Designing a nanobody against ribosomal protein uS9

The target is small ribosomal subunit protein uS9 from Candidatus Paceibacterota: MPTGVYSEGVGRRKVATARVRLFSAAGDFVVNGVLAKDYFHSIPHAVKLFSHPLEVTGSKETVAVSARVSGSGIQSQLDAVIHGLSRALNKQNVEFHALLKQAGLLTRDDRMKETRKIGMGGKARRSRQSPRR

The starting nanobody, numbered sequentially along its chain, is: QVQLQESGGGLVQAGGSLRLSCAASGYTSSIAVAGWYRQAPGKEREFVAAIYASGRTLYADSVKGRFTISRDNAKNTVYLQMNSLKPEDTAVYYCAARFRRVPPPFYWGQGTQVTVSS

All structures and binding effects here are predictions drawn from computer-modelled interfaces, not measurements.

Can you tell whether the replacements L58F and R98T damage the nanobody's interface with the target? Yes, binding is predicted to suffer, and the starting design stays. The binder's Leu58, in CDR2, rests against the target's Leu99 and Gln102. Its Arg98, in CDR3, hydrogen-bonds to the target's Gly58 backbone, Ser59 and Thr62, and lies against Phe96. The variant cannot be placed reliably on the target. Threonine is probably too short to do the arginine's work, although this trial cannot separate the two replacements.

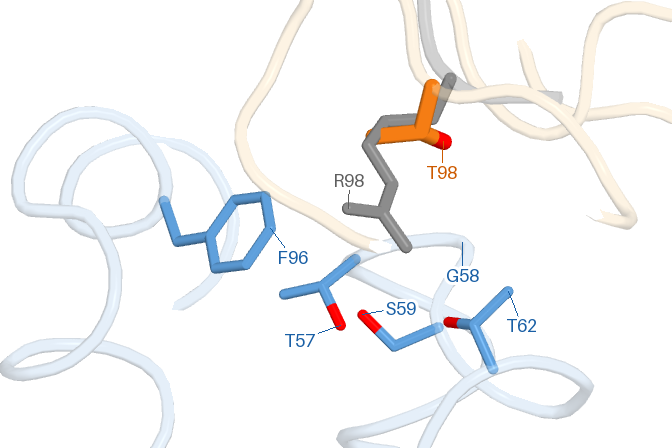
R98T is shown near the target's Gly58, Ser59, Thr62 and Phe96, with the old side chain gray, the new one orange and target residues blue. Throughout, dashed lines are the polar contacts of just the one model drawn; the description keeps to bonds found in a majority of the models.

What would you expect if R56E and Y59L were applied to the starting design? Expect much stronger predicted binding; this becomes the best design so far. Both positions lie in CDR2. Position 56 has no lasting target contact as arginine or glutamate, and position 59 only grazes the target's Gln102 as tyrosine or leucine. Elsewhere, the binder's Trp108 gains a hydrogen bond to the target's Glu95, while its Tyr37 and Tyr52 lose theirs to the backbone of target Glu95 and Val56, respectively. These contacts do not explain so large a gain.

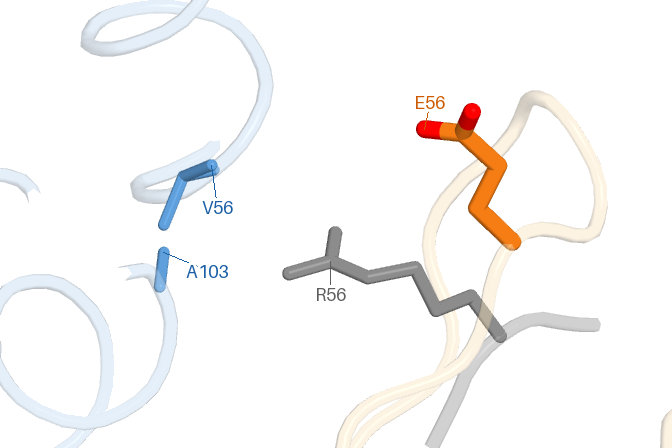
R56E is shown with the target's Val56 and Ala103.

Is binding preserved when P104E and F106P are made in the best design so far? No, predicted binding is greatly reduced, and both are dropped. In CDR3, the binder's Pro104 only brushes the target's Asn93 and Phe96. Its Phe106, however, lies against the target's Glu95, Phe96 and Leu99 and makes a backbone hydrogen bond to Glu95. The variant has no dependable bound position. Proline lacks both an aromatic ring and a backbone NH, which makes F106P a plausible cause, but the replacements are tested together.

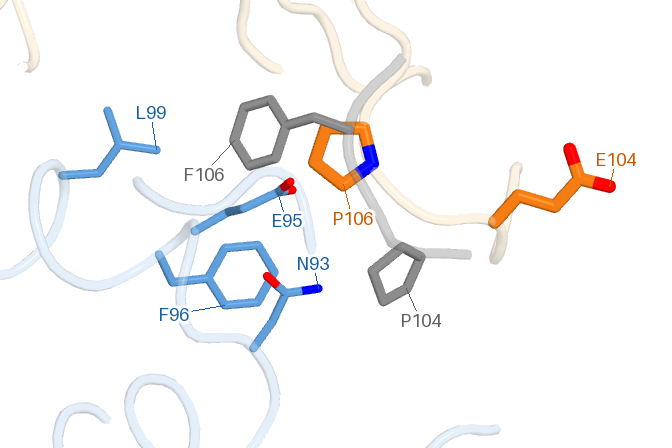
F106P and P104E are laid onto the earlier design's pose, beside the target's Asn93, Glu95, Phe96 and Leu99.

Would R100A be a gain or a loss for binding? It is a large predicted loss, so the arginine stays. The binder's Arg100, in CDR3, presses against Glu61 in a target loop and forms a salt bridge with it. Alanine, short and uncharged, hardly reaches that glutamate. The binder's Tyr37 recovers its hydrogen bond to the target's Glu95 backbone, but this does not compensate. A long, positively charged side chain seems to be needed here.

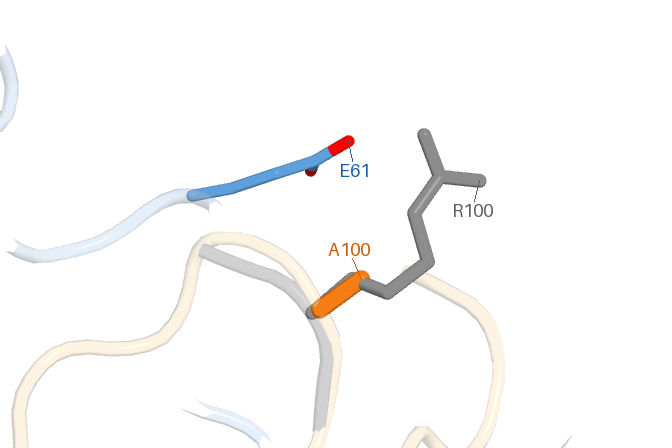
R100A is shown beside the target's Glu61.

Does L58Q harm the interface? Yes, binding is expected to weaken, and leucine is kept. In the best design so far, the binder's Leu58 sits against Gln102 and Ala103 on a target helix, whereas glutamine retains only Gln102. The binder's Ser54 gains a hydrogen bond to the target's Glu55, but the binder's Glu56 also ends up near that same negative charge. Lost nonpolar contact and charge repulsion could both contribute.

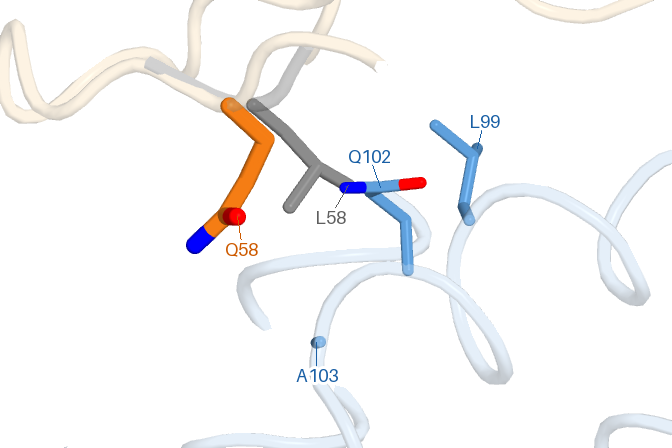
L58Q is shown with the target's Leu99, Gln102 and Ala103.

What should happen if P105G is applied? Expect far weaker binding in the model, which leaves the best design so far unchanged. The binder's Pro105, in CDR3, makes only glancing contact with the target's Asn93 and Glu95, yet the glycine variant cannot be positioned with confidence. Such light contacts do not account for the loss. Exchanging rigid proline for flexible glycine may unsettle the loop in this particular sequence.

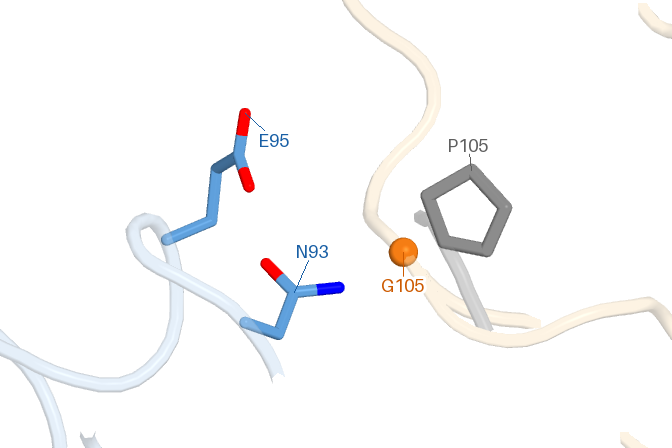
P105G is shown near the target's Asn93 and Glu95.

Does the variant with L59Y and P104G preserve binding? Yes, predicted binding is essentially preserved, but with no clear gain neither replacement is kept. Where the binder's Leu59 skims the target's Gln102, Tyr59 makes a backbone hydrogen bond to it. Gly104 keeps the proline's faint contact with the target's Asn93 and loses that with Phe96. The binder's Pro103 now meets the target's Thr62, and its Tyr37 bonds to the target's Glu95 backbone. Added contacts evidently need not add up to an improvement.

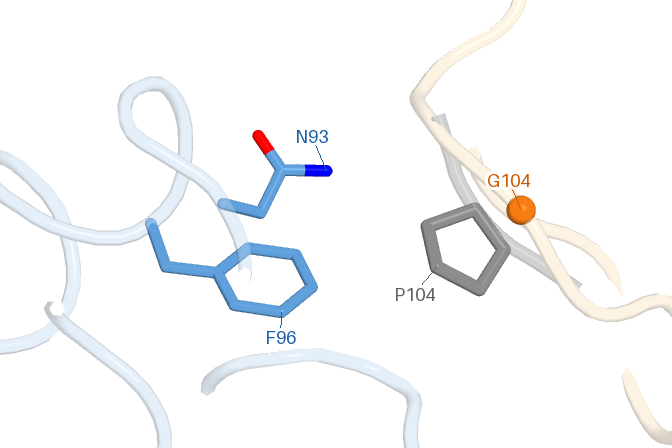
P104G is shown with the target's Asn93 and Phe96.

Would Y52L together with P105G be a gain or a loss? It is a predicted gain, and the pair joins the best design so far. The binder's Leu52, in CDR2, rests on the target's Val56 as the tyrosine did, and Gly105 just touches the target's Asn93. The binder's Glu56 gains a hydrogen bond to the target's His52, while its Arg98 loses those to target Gly58 and Ser59, and its Trp108 the one to target Glu95. Since P105G alone does badly, Y52L makes the difference in this pairing. Perhaps the smaller nonpolar side chain seats CDR2 better against the target helix.

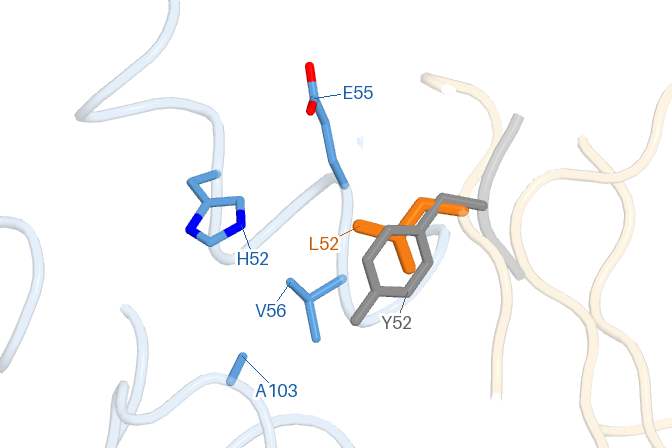
Y52L is shown with the target's His52, Glu55, Val56 and Ala103.

Can you say whether A50W and G105S damage the interface? They do not: binding likely holds at about the same level, and neither is adopted. The binder's Ala50, in CDR2, scarcely reaches the target's Leu99, whereas tryptophan leans on it and hydrogen-bonds to the target's Val56 backbone. Ser105 gives up the glycine's light touch on target Asn93. Among other shifts, the binder's Arg98 regains its bond to the target's Ser59, and its Ala32 leaves the target's Gly58. There appears to be room for a large ring at position 50, though this pair gains nothing overall.

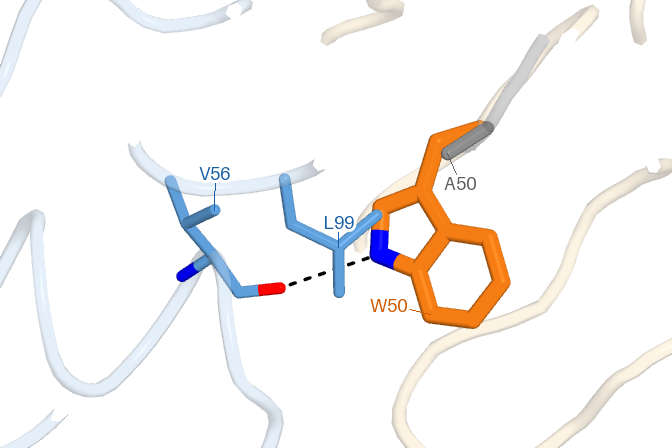
A50W is shown with the target's Val56 and Leu99.

What would you expect from A50P with L52F? Expect much weaker predicted binding, so both are discarded. Beforehand, the binder's Ala50 grazes the target's Leu99 and its Leu52 rests on the target's Val56; afterwards, no convincing complex emerges. Proline may distort the strand leading into the CDR2 turn, and phenylalanine brings back aromatic bulk at position 52. Either or both could be responsible.

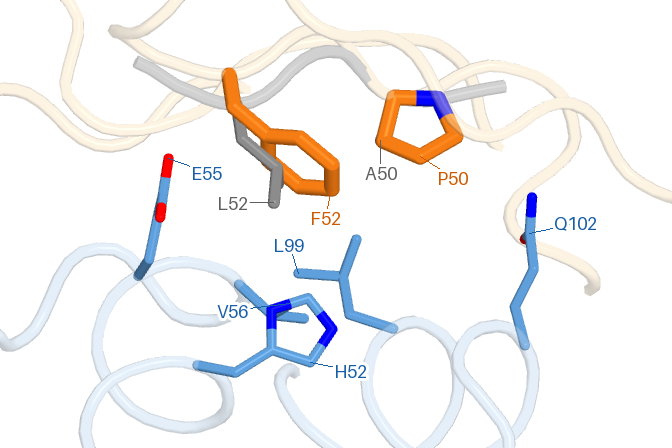
L52F and A50P are shown with the target's His52, Glu55, Val56, Leu99 and Gln102.

Is binding preserved with L52P and E56T? No, it is predicted to fall, and the best design so far stands. The binder's Pro52 still contacts the target's Val56, but its Thr56 loses the hydrogen bond that glutamate makes to the target's His52. A backbone hydrogen bond from the binder's Leu59 to the target's Gln102 also disappears. Threonine may be too short to reach the histidine, or proline may reshape CDR2.

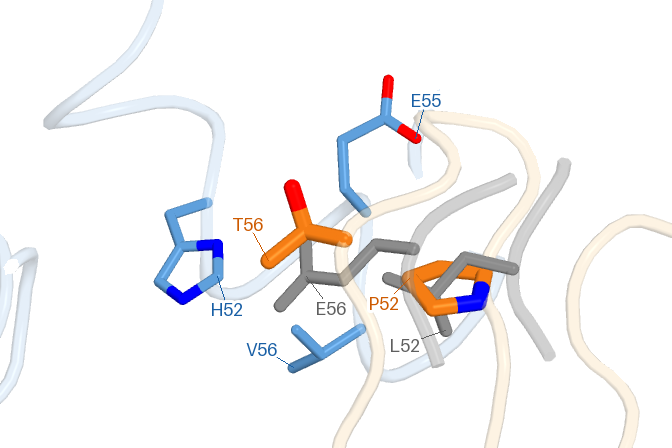
L52P and E56T are shown with the target's His52, Glu55 and Val56.

Would L59Y on its own be a gain or a loss? It is neither, by prediction, and leucine remains. Here the binder's Leu59 has the backbone hydrogen bond to the target's Gln102, and tyrosine only brushes that residue, the reverse of the earlier comparison. The bond therefore seems to depend little on the side chain and to count for little.

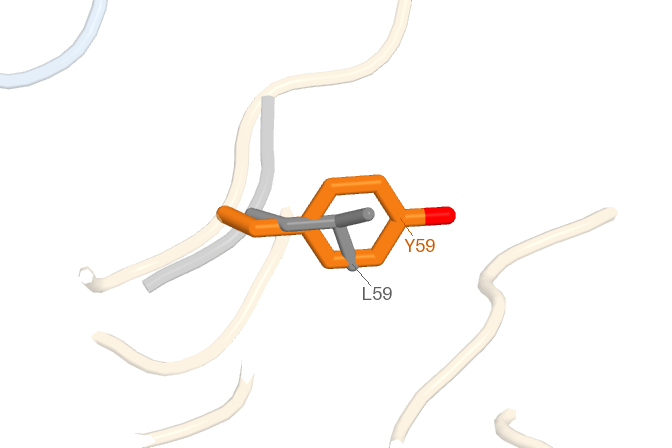
L59Y is shown, with no target residue close enough to be drawn.

Does F106P alone damage the interface? Yes, modelled binding suffers, so phenylalanine is retained. The binder's Phe106 covers Glu95, Phe96 and Leu99 on a target helix, while proline reaches only Glu95. Both lost partners are hydrophobic, which suggests that this position needs a nonpolar side chain large enough to extend onto that patch.

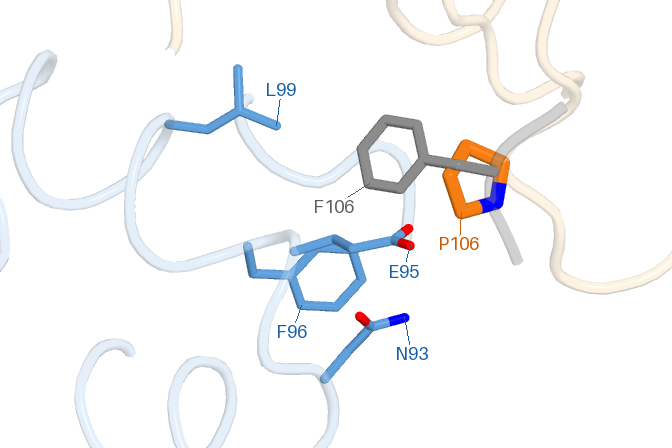
F106P is shown with the target's Asn93, Glu95, Phe96 and Leu99.

What would you expect if L52I and L58Y were applied? Expect weaker binding in the prediction; neither is carried forward. The binder's Ile52 keeps the contact with the target's Val56. Its Tyr58 holds on to the target's Gln102 and Ala103, adds Val56 and a hydrogen bond to His52, but loses the leucine's contact with Leu99. The binder's Arg98 also regains its bond to the target's Gly58 backbone. Leaving target Leu99 may cost more than these additions return, or isoleucine's branched shape may fit less well.

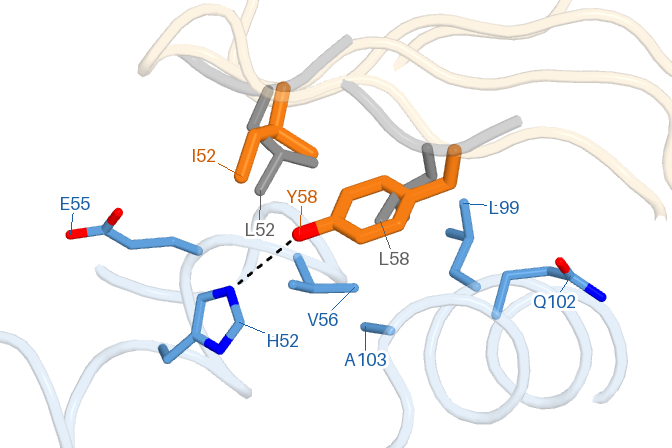
L58Y and L52I are shown with the target's His52, Glu55, Val56, Leu99, Gln102 and Ala103.

Is binding preserved in the variant with L52W and F106R? No, predicted binding drops sharply, and the pair is set aside. The binder's Leu52, on the target's Val56, becomes a much bulkier residue, and its Phe106, on the target's Glu95, Phe96 and Leu99, becomes a charged one. The variant finds no reliable placement. Crowding at the first site and a charge against hydrophobic residues at the second are both plausible causes, even with a target glutamate nearby.

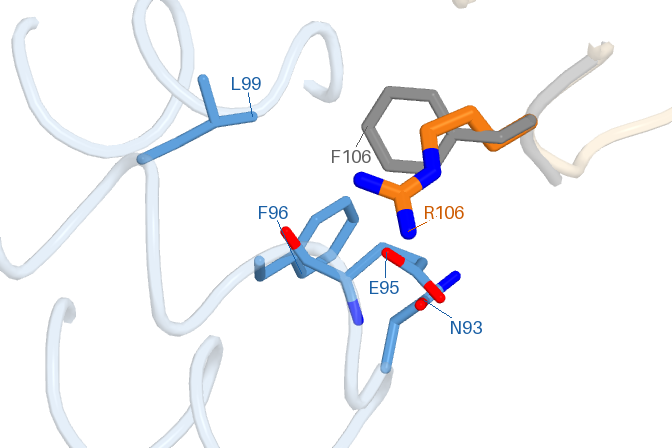
F106R is laid onto the earlier design's pose, beside the target's Asn93, Glu95, Phe96 and Leu99.

Would L58F with F106I be a gain or a loss? Neither is predicted, so the best design so far is unchanged. The binder's Phe58 keeps the leucine's contacts with the target's Leu99, Gln102 and Ala103. Its Ile106 retains the target's Glu95 and Phe96 but not Leu99. The binder's Ala50 and Val33 move in on target Leu99 and Phe96, respectively, and its Leu52 meets target Glu55, while its Trp108 leaves target Glu95. Nonpolar exchanges seem tolerable when the hydrophobic patch stays covered. This also points to R98T in the first trial, without proving it.

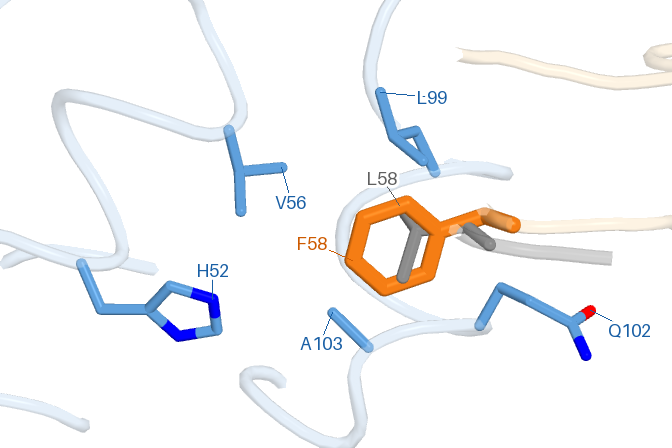
L58F is shown with the target's His52, Val56, Leu99, Gln102 and Ala103.

Can you tell whether P104E alone damages the interface? It does not: it is predicted to benefit binding and enters the best design so far. Neither proline nor glutamate at this CDR3 position keeps a consistent target contact. However, the binder's Arg98 recovers its hydrogen bonds to the target's Gly58 backbone and Ser59. The benefit may thus be indirect, through the shape of the loop, and it shows that this glutamate is not harmful in every setting.

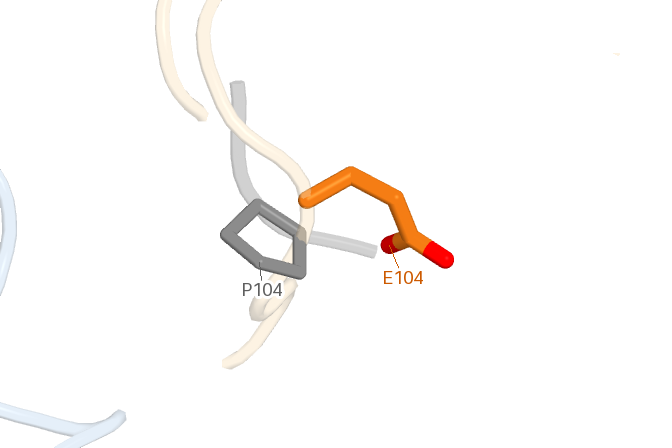
P104E is shown, with no target residue near enough to be drawn.

What would you expect if L59F were applied? Expect roughly unchanged predicted binding, so leucine stays. At the binder's position 59, both leucine and phenylalanine only graze the target's Gln102. As with tyrosine, the side chain probably contributes little to the interface.

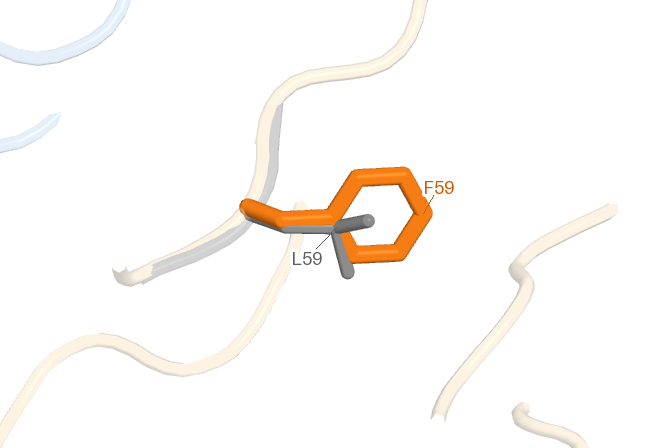
L59F is shown, with no target residue within drawing range.

The best design overall carries Y52L, R56E, Y59L, P104E and P105G. It has a confidently modelled interface and is predicted to bind far better than the starting nanobody. Its sequence is: QVQLQESGGGLVQAGGSLRLSCAASGYTSSIAVAGWYRQAPGKEREFVAAILASGETLLADSVKGRFTISRDNAKNTVYLQMNSLKPEDTAVYYCAARFRRVPEGFYWGQGTQVTVSS

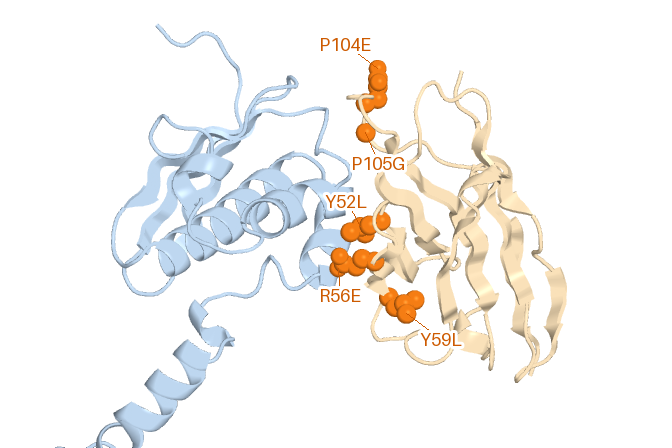
The final complex is shown with the target pale blue, the binder pale orange and the side chains that differ from the start as orange spheres.

The predictions favor a binder that covers the target's hydrophobic helical surface and offers polar partners around it. Nonpolar side chains suit the binder's position 106, over target Phe96 and Leu99, and position 58, against target Leu99, Gln102 and Ala103, with the binder's framework Phe47 alongside. Leucine at binder position 52 suits the target's Val56, and glutamate at 56 can reach the target's His52.

The target's loop is met by arginines: the binder's Arg98 hydrogen-bonds around target Gly58 and Ser59, and its Arg100 and Arg101 pair with target Glu61. The binder's Tyr37, Arg45 and Trp108 engage the target's Glu95, although these framework residues and Arg101 are never varied.

The predictions argue against removing Arg100, putting glutamine at binder position 58 or putting proline at 106. Less certainly, because they come paired with other replacements, they disfavor shortening Arg98, aromatic bulk at 52, proline at 50 or 52, tyrosine at 58 and arginine at 106. Binder position 59 is permissive, while changes at 104 and 105 are best judged together with the rest of the sequence.